Interviewer: What surface does the binder cover? The target is a Y4mF family transcriptional regulator from Actinomycetaceae, possibly just one domain of it: MNALNGNMPPNNLASDRANDSTSGQFPLPTAQIGGVIKTARKEYGLTQQQLAELAGVSDRTVRTLEQGGLGPTLRSLLAVTGTLGLKVEVANR

The starting binder is an antibody Fv: VH: EVQLQQSGPDLVKPGASVKISCKTSGYSFLLIDIHWVKQSHGKSLEWIGGIDSRSGETSYNQKFKDKATMTVDKSSSTGYMELRSLTSEDSAVYYCTRSARDIYFGRRFDYWGQGTLVTVSS VL: DIQMTQTTSSLSASLGDRVTITCSASQGISDLLNWYQQKPDGTVKLLIYYASNLHSGVPSRFSGSGSGTDYSLTISNLEPEDIATYYCQQGYSDPFTFGGGTKLEIK

Predicted structure:
């Protein structure tokens, strides 16, 4: 039958990649982008405040982007990713 | 705690060259551009150019492209600018300054060196 | 090249005053306008970027405004350490050009 597990709290087997919520198989693209930003920032040894200063955005903007929030402007996303040497691309599915 | 420390003042003769150093400390040498700005006595600031600290790619103000050469040494987190064929018009204070590689909020210079006085005398 | 004009070259004001310094560009610069403070000893600091964004560590008595070609820097409640020359700079396109500066003196 369905292999879906409808009510998963943090489950070791199912939560490696997709947070095991009842229906969400994939996180929002902004959550994936947020994870990449956070990893890159930490690899440069930067605090969120230091990244914000370099990118010309607020500390809160960096925090929100790293958490996958939808509120930051496209300009802010591009400034933060550009600062970290990351490329933002659009591709066909 | 970001600091840019420049080499000391130079008194030089016409026709000579001078090389100014700009040692950066704090975070992010590989994430920034180093830019250079000229200030002649009693005058405004002129952008000379910038260099990407990671790749070594340069951009020059056309006015200075035959006068200045910018380089970086990643291992020492130091930028350099060499001025060649010096004349009295090159007598000025020269600043190094840092800019984020990214420009979506515009090219801005967020930390500056203390300046290096270059005096060209006959 | 984009010309940056600060028509007031020097300005005198009293402590506690509100001071406004203006800057105009020869074309639109999409709010990519920065303000710098140069102290008498030659020290240069960024104050404002993107027309109105306060740089890290800058006191809140500094503010920037404007759009298109016309911009201004305002210092409220003038303090003795504000004796300096103030420069605007466009960050829109190379060559990145500066205004002629406005020297602020406390009378």
């Amino acid at each position: 039958m369905n292999a879906l597990n409808g009510n998963m709290p943090p489950n070791n087997l199912a939560s490696d990649r997709a947070n095991d919520s009842t229906s969400g198989q994939f996180p929002l693209p902004t959550a994936q982008i947020g994870g990449v930003i956070k990893t890159a920032r930490k690899e440069y040894g930067l605090t969120q405040q230091q990244l914000a200063e370099l990118a010309g955005v607020s500390d809160r903007t960096v925090r929100t982007l790293e958490q996958g929030g939808l509120g930051p402007t496209l300009r802010s996303l591009l400034a933060v990713t550009g600062t970290l040497g990351l490329k933002v691309e659009v591709a066909n599915r | 705690e970001v600091q840019l420390q420049q080499s000391g003042p130079d008194l030089v003769k016409p026709g000579a060259s001078v090389k100014i150093s700009c040692k950066t400390s704090g975070y992010s040498f590989l994430l920034i551009d180093i830019h250079w700005v000229k200030q002649s006595h009693g005058k405004s600031l002129e952008w000379i150019g910038g260099i990407d600290s990671r790749s070594g790619e340069t951009s020059y103000n056309q006015k200075f492209k035959d006068k200045a050469t910018m380089t970086v040494d990643k291992s020492s987190s130091t930028g350099y600018m060499e001025l060649r064929s010096l004349t009295s018009e090159d007598s000025a204070v020269y600043y190094c300054t840092r800019s984020a590689r990214d420009i979506y909020f515009g090219r801005r210079f967020d930390y500056w060196g203390q300046g290096t006085l270059v005096t060209v005398s006959s | 090249d984009i010309q940056m004009t600060q028509t007031t070259s020097s300005l005198s004001a009293s402590l506690g005053d509100r001071v406004t310094i203006t800057c105009s560009a020869s074309q639109g610069i999409s709010d990519l306008l920065n303000w710098y403070q140069q102290k008498p000893d030659g020290t240069v600091k960024l104050l404002i970027y993107y027309a109105s964004n306060l740089h890290s560590g800058v006191p809140s008595r500094f503010s920037g405004s404007g759009s298109g070609t016309d911009y201004s820097l305002t210092i409220s409640n003038l303090e003795p350490e504000d004796i300096a020359t103030y420069y605007c700079q466009q960050g829109y396109s190379d060559p990145f050009t500066f205004g002629g500066g406005t020297k602020l003196e406390i009378k």

Designer: A mostly helical patch, one stretch running from Y44 to V57 and another from R75 to T83. Target residues go unprefixed, while H: and L: mark the binder's heavy and light chains, each numbered sequentially. Every structure and outcome here is computed, not measured.

Interviewer: Each step builds on the incumbent, the best design so far. Does H:D33E raise, lower or preserve binding?

Designer: It lowers predicted binding. Neither acid keeps a steady hold on the target from this CDR-H1 position, so the contacts don't explain the loss.

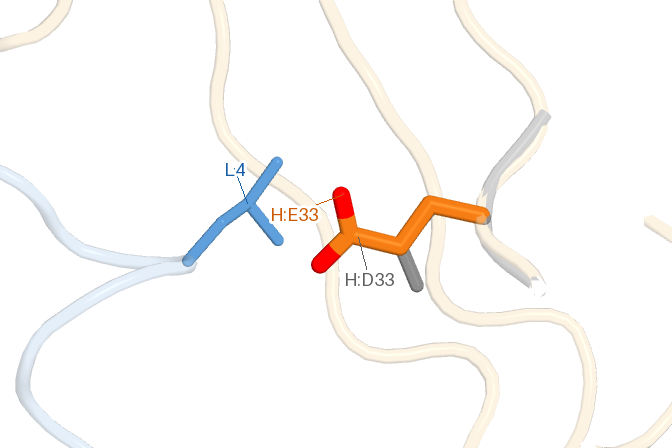
H:D33E near target L4, with the old binder overlaid on the new pose, the old side chain gray, the new orange and the target blue. Throughout, dashed lines are the polar contacts of just the one model drawn; a bond that most other predictions lack is treated as absent in the text.

Interviewer: Should H:Y27I with H:F105I count as a gain in binding?

Designer: No, a large loss is predicted. H:Y27 in CDR-H1 lies against L46, Q50 and L54 and hydrogen-bonds to E53, while H:F105 in CDR-H3 covers V57, R75, S76 and A79. With isoleucines, no reliable bound arrangement emerges. Flat rings may fit better than branched chains, but the changes can't be separated.

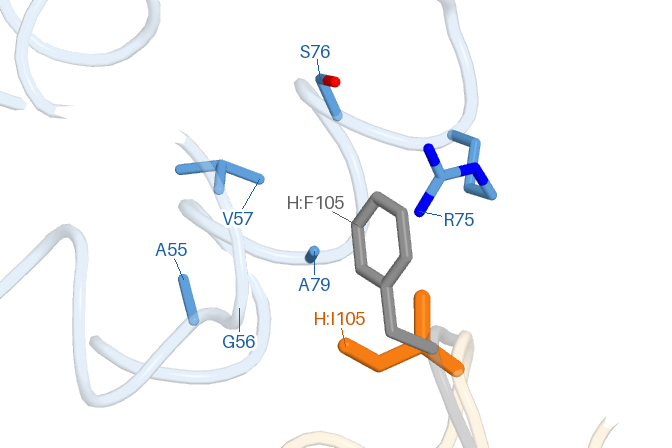
H:F105I with target V57, R75, S76 and A79.

Interviewer: Is H:D102L harmful or helpful?

Designer: Very harmful, the prediction suggests. The CDR-H3 aspartate rests against A79 and G82, and with leucine the placement of the binder becomes uncertain. Small, nonpolar neighbours evidently don't guarantee that a greasy side chain will suit.

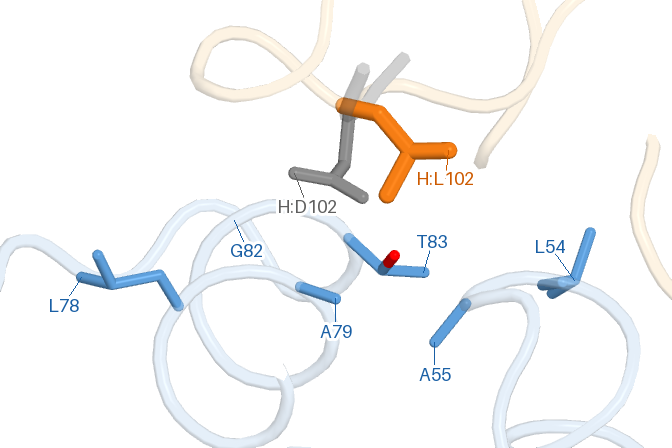
H:D102L with target A79, G82 and T83.

Interviewer: Is H:Y27H with H:L31Y expected to increase affinity?

Designer: No, a steep decrease is expected. H:L31, also in CDR-H1, nestles among Y44, L46 and L54, sharing that hydrophobic patch with H:Y27. The variant has no dependable pose. Histidine may fall short of E53, or tyrosine may fit the leucine's place poorly.

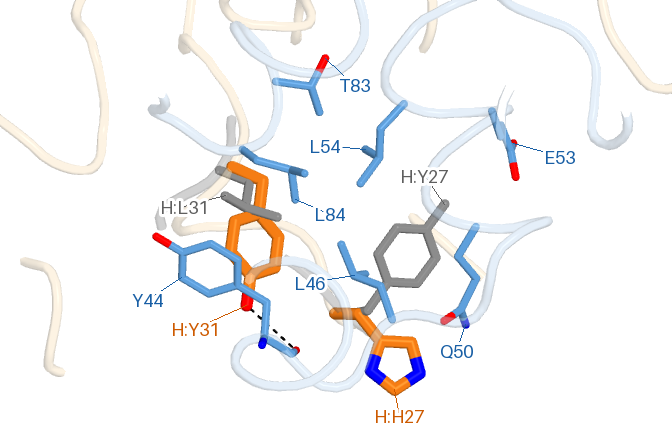
H:Y27H and H:L31Y with target Y44, L46, Q50, E53 and L54.

Interviewer: Does H:Y104H make the association less stable?

Designer: No, the modelled association becomes more stable, and this becomes the incumbent. Both CDR-H3 residues touch L78 and A79 and make a backbone hydrogen bond with R75. Elsewhere, H:S28 now meets L54 and L:S56 hydrogen-bonds to E53, so the smaller ring may let the binder settle better.

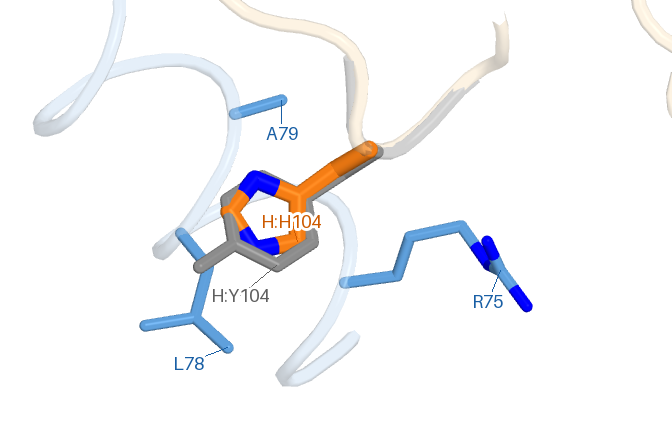
H:Y104H with target R75, L78 and A79.

Interviewer: Consider H:S28G with H:R107K. What happens to binding?

Designer: It rises in the prediction, so both changes carry forward. The contacts don't show why. Glycine gives up the serine's contact with L54, neither residue at H:107 in CDR-H3 steadily engages the target, and the salt bridge from H:R98 to E53 disappears. Neither change can take the credit alone.

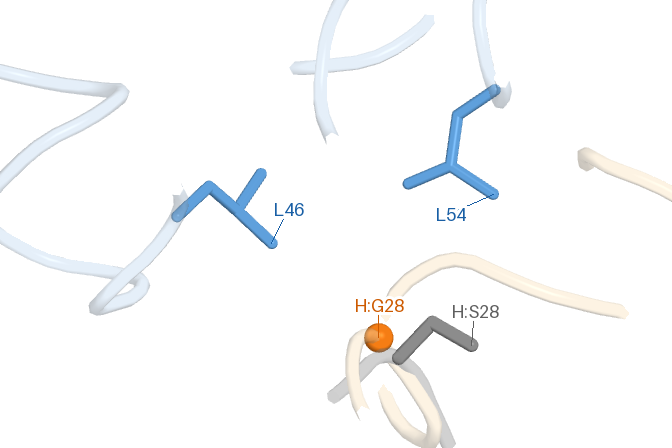
H:S28G with target L46 and L54.

Interviewer: Is H:R101Q a gain-of-binding variant?

Designer: No, it is predicted to be neutral, and the incumbent stays. Neither side chain at this CDR-H3 position holds the target, which suggests the charge is dispensable. H:R108 gains a hydrogen bond to the A55 backbone without evident benefit.

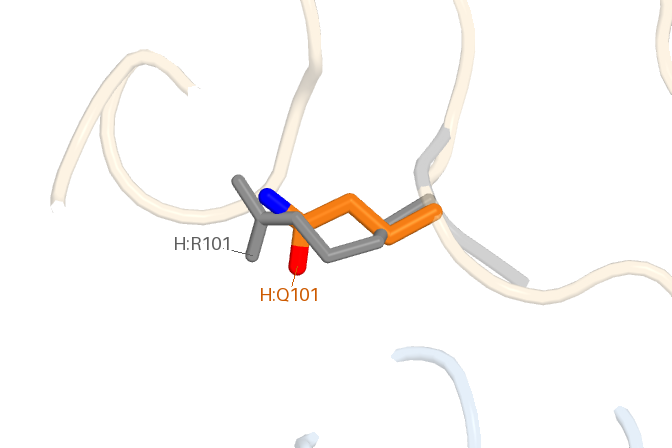
H:R101Q, with no target residue near enough to draw.

Interviewer: Does H:G28L with H:F105L help or harm?

Designer: It harms predicted binding greatly. H:G28 has no lasting contact, whereas H:F105 spans G56, V57, R75, S76 and A79. With leucines, the complex can't be modelled with confidence. Losing the ring is again a suspect, but so is adding bulk in place of a flexible glycine.

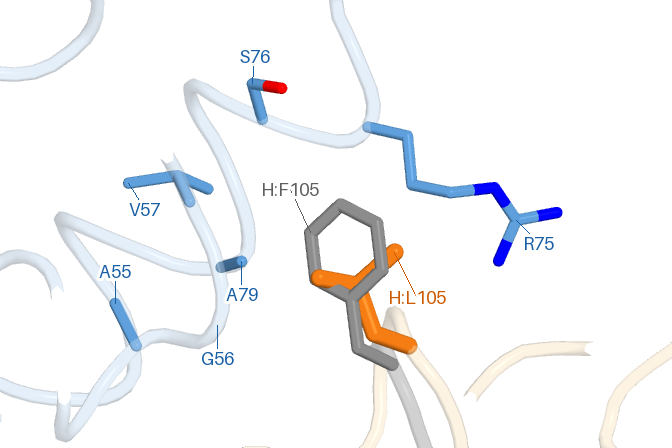
H:F105L with target G56, V57, R75, S76 and A79.

Interviewer: Should we expect higher affinity from H:Y27N with H:L31Q?

Designer: No, lower affinity is expected. Asparagine hydrogen-bonds to Q50 and the G45 backbone, but loses L46, L54 and the bond to E53. Glutamine keeps Y44 and L54 and trades L46 for T83, which H:D102 stops touching. The new polar bonds probably don't repay uncovering hydrophobic surface.

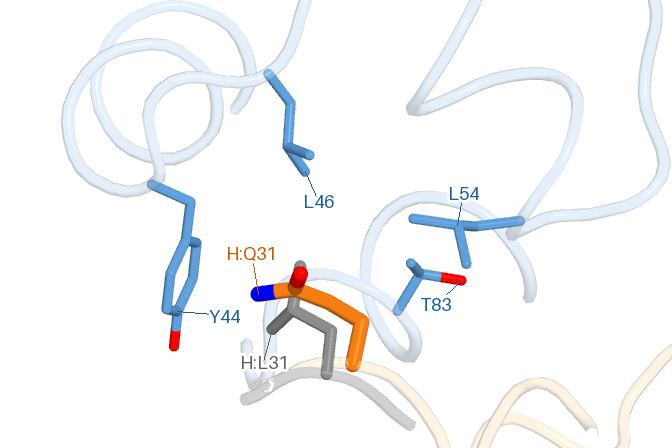
H:L31Q with target Y44, L46, L54 and T83.

Interviewer: Does H:D52N with H:R101Q destabilize the association?

Designer: No, computed stability is about the same, so neither is kept. H:52 in CDR-H2 and H:101 lack steady target contacts before and after, and the extra bond from H:R108 to A55 reappears. Since H:R101Q alone is neutral, H:D52N looks tolerated too.

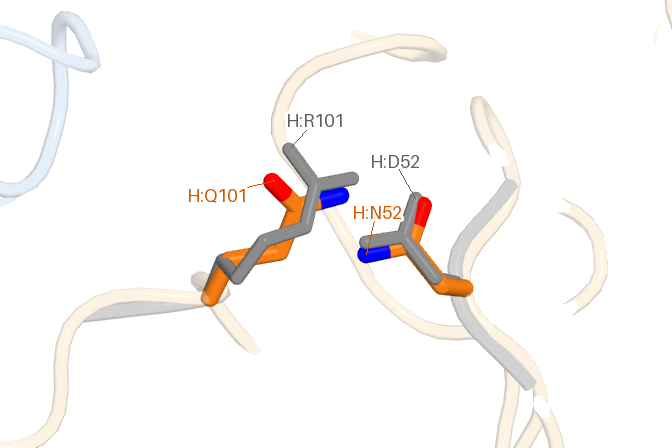
H:D52N and H:R101Q, with no target residue near enough to draw.

Interviewer: Do H:R54K and H:H104Y together raise, lower or preserve binding?

Designer: They lower it, by prediction. In CDR-H2, arginine and lysine alike only graze Y44. Tyrosine keeps the histidine's contacts, but H:D102 loses its snug fit against G82 and T83, hydrogen-bonding to T83 instead. That agrees with the earlier preference for histidine, though the lysine may contribute.

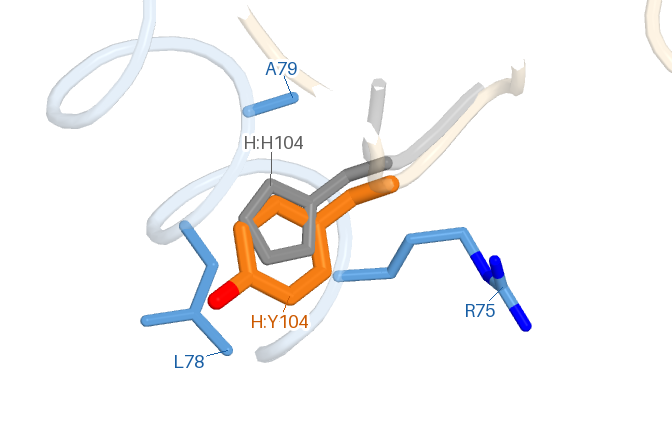
H:H104Y with target R75, L78 and A79.

Interviewer: Does H:L31V with L:Y49H gain binding?

Designer: No, predicted binding falls sharply. The shorter valine reaches Y44 but no longer L46 or L54. At framework position L:49, histidine still touches G56 but lacks the tyrosine's hydrogen bond to its backbone. H:D102 also leaves A79 and T83, and H:H104 loses its bond with R75. New contacts from H:L30 and H:R101 to Y44 suggest that the binder shifts.

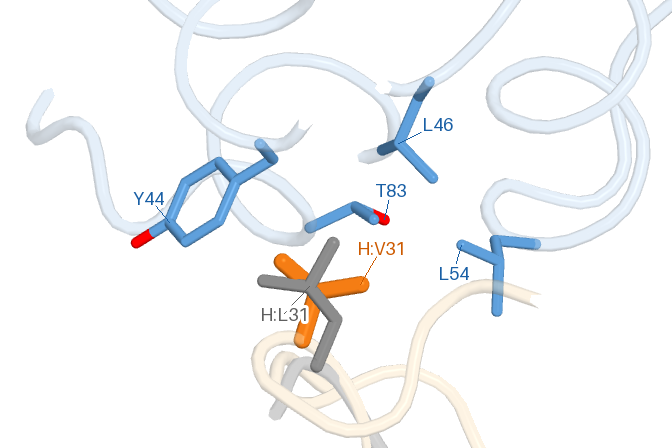
H:L31V with target Y44, L46, L54 and T83.

Interviewer: Is H:R108A with L:S56N harmful or helpful?

Designer: Severely harmful, in the prediction. The CDR-H3 arginine hydrogen-bonds to the L54 backbone, beyond alanine's reach, and H:A100 loses contact with L54 as well. Asparagine in CDR-L2 retains the serine's bond to E53, so removing the arginine is the likelier cause, though it isn't isolated.

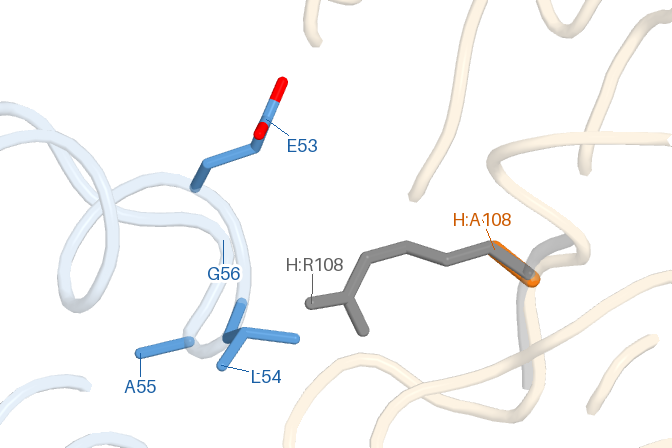
H:R108A with target E53, L54, A55 and G56.

Interviewer: Is H:S53A with L:H55Y expected to increase affinity?

Designer: No, little change is expected, and the incumbent stands. H:53 in CDR-H2 has no steady contact either way. In CDR-L2, tyrosine leans on E53 as histidine does and adds a hydrogen bond. E53 already has several partners, so another may be worth little.

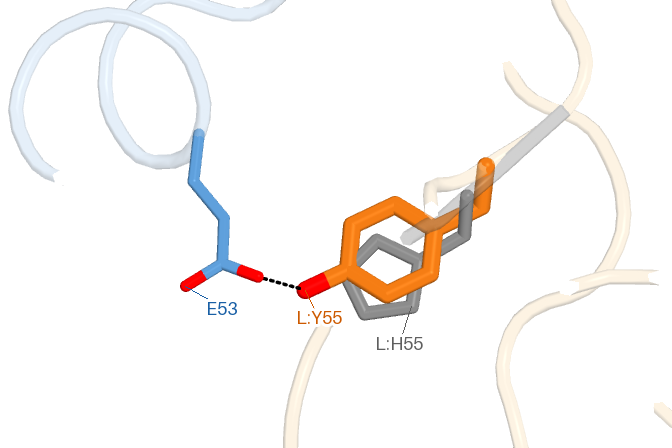
L:H55Y with target E53.

Interviewer: Does H:D102N make the association less stable?

Designer: Yes, it is modelled as less stable. Aspartate fits against A79, G82 and T83. Asparagine still touches A79 and G82 and adds hydrogen bonds to T83 and the A79 backbone, so the contacts don't explain the drop. Both leucine and asparagine remove the negative charge, which may matter even without a salt bridge to the target.

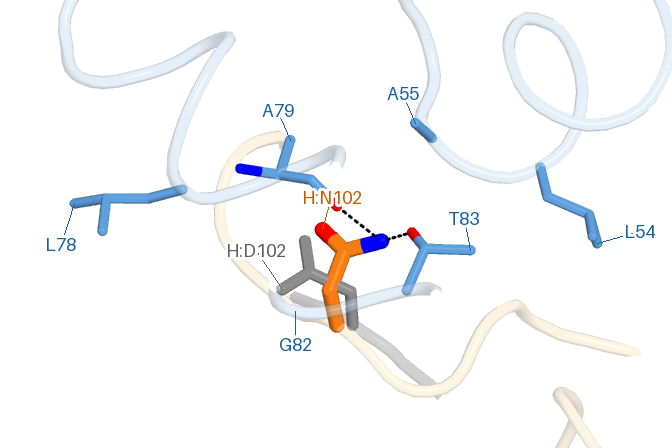
H:D102N with target A79, G82 and T83.

Interviewer: Which design comes out best overall?

Designer: The one carrying H:S28G, H:Y104H and H:R107K, with a confidently modelled interface and far better predicted binding than the start: VH: EVQLQQSGPDLVKPGASVKISCKTSGYGFLLIDIHWVKQSHGKSLEWIGGIDSRSGETSYNQKFKDKATMTVDKSSSTGYMELRSLTSEDSAVYYCTRSARDIHFGKRFDYWGQGTLVTVSS VL: DIQMTQTTSSLSASLGDRVTITCSASQGISDLLNWYQQKPDGTVKLLIYYASNLHSGVPSRFSGSGSGTDYSLTISNLEPEDIATYYCQQGYSDPFTFGGGTKLEIK

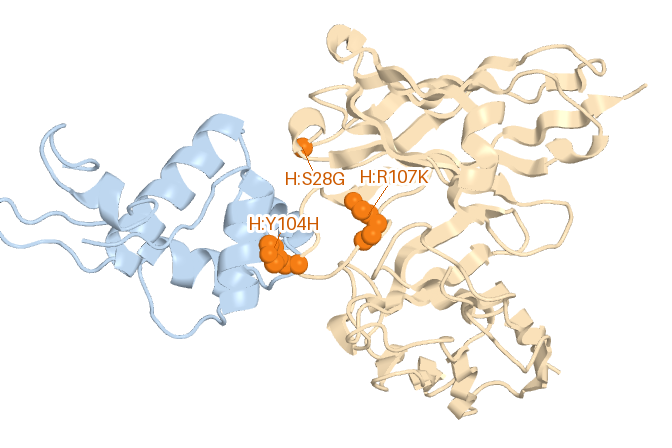
The final complex, with the target pale blue, the binder pale orange and the changed side chains as orange spheres.

Interviewer: So what does this target want from a binder?

Designer: The predictions favor hydrophobic cover over Y44, L46 and L54, supplied by tyrosine at H:27 and leucine at H:31, and an aromatic H:F105 between V57 and A79. They favor hydrogen bonds to the target backbone from H:R108 at L54 and L:Y49 at G56. All of these are replaced only in pairs, so their individual weights are uncertain.

The cleanest preferences lie along the R75 to T83 helix: aspartate at H:102, and histidine over tyrosine at H:104. H:G28 and H:K107 are favored as a pair. The best model also has L:Y50 bonding to R75, and H:Y111 and L:S56 to E53.

The predictions argue against shrinking the hydrophobic side chains at H:27, H:31 and H:105 or making them polar, neutralizing H:D102, lengthening H:D33, or assuming that an extra hydrogen bond means a better design.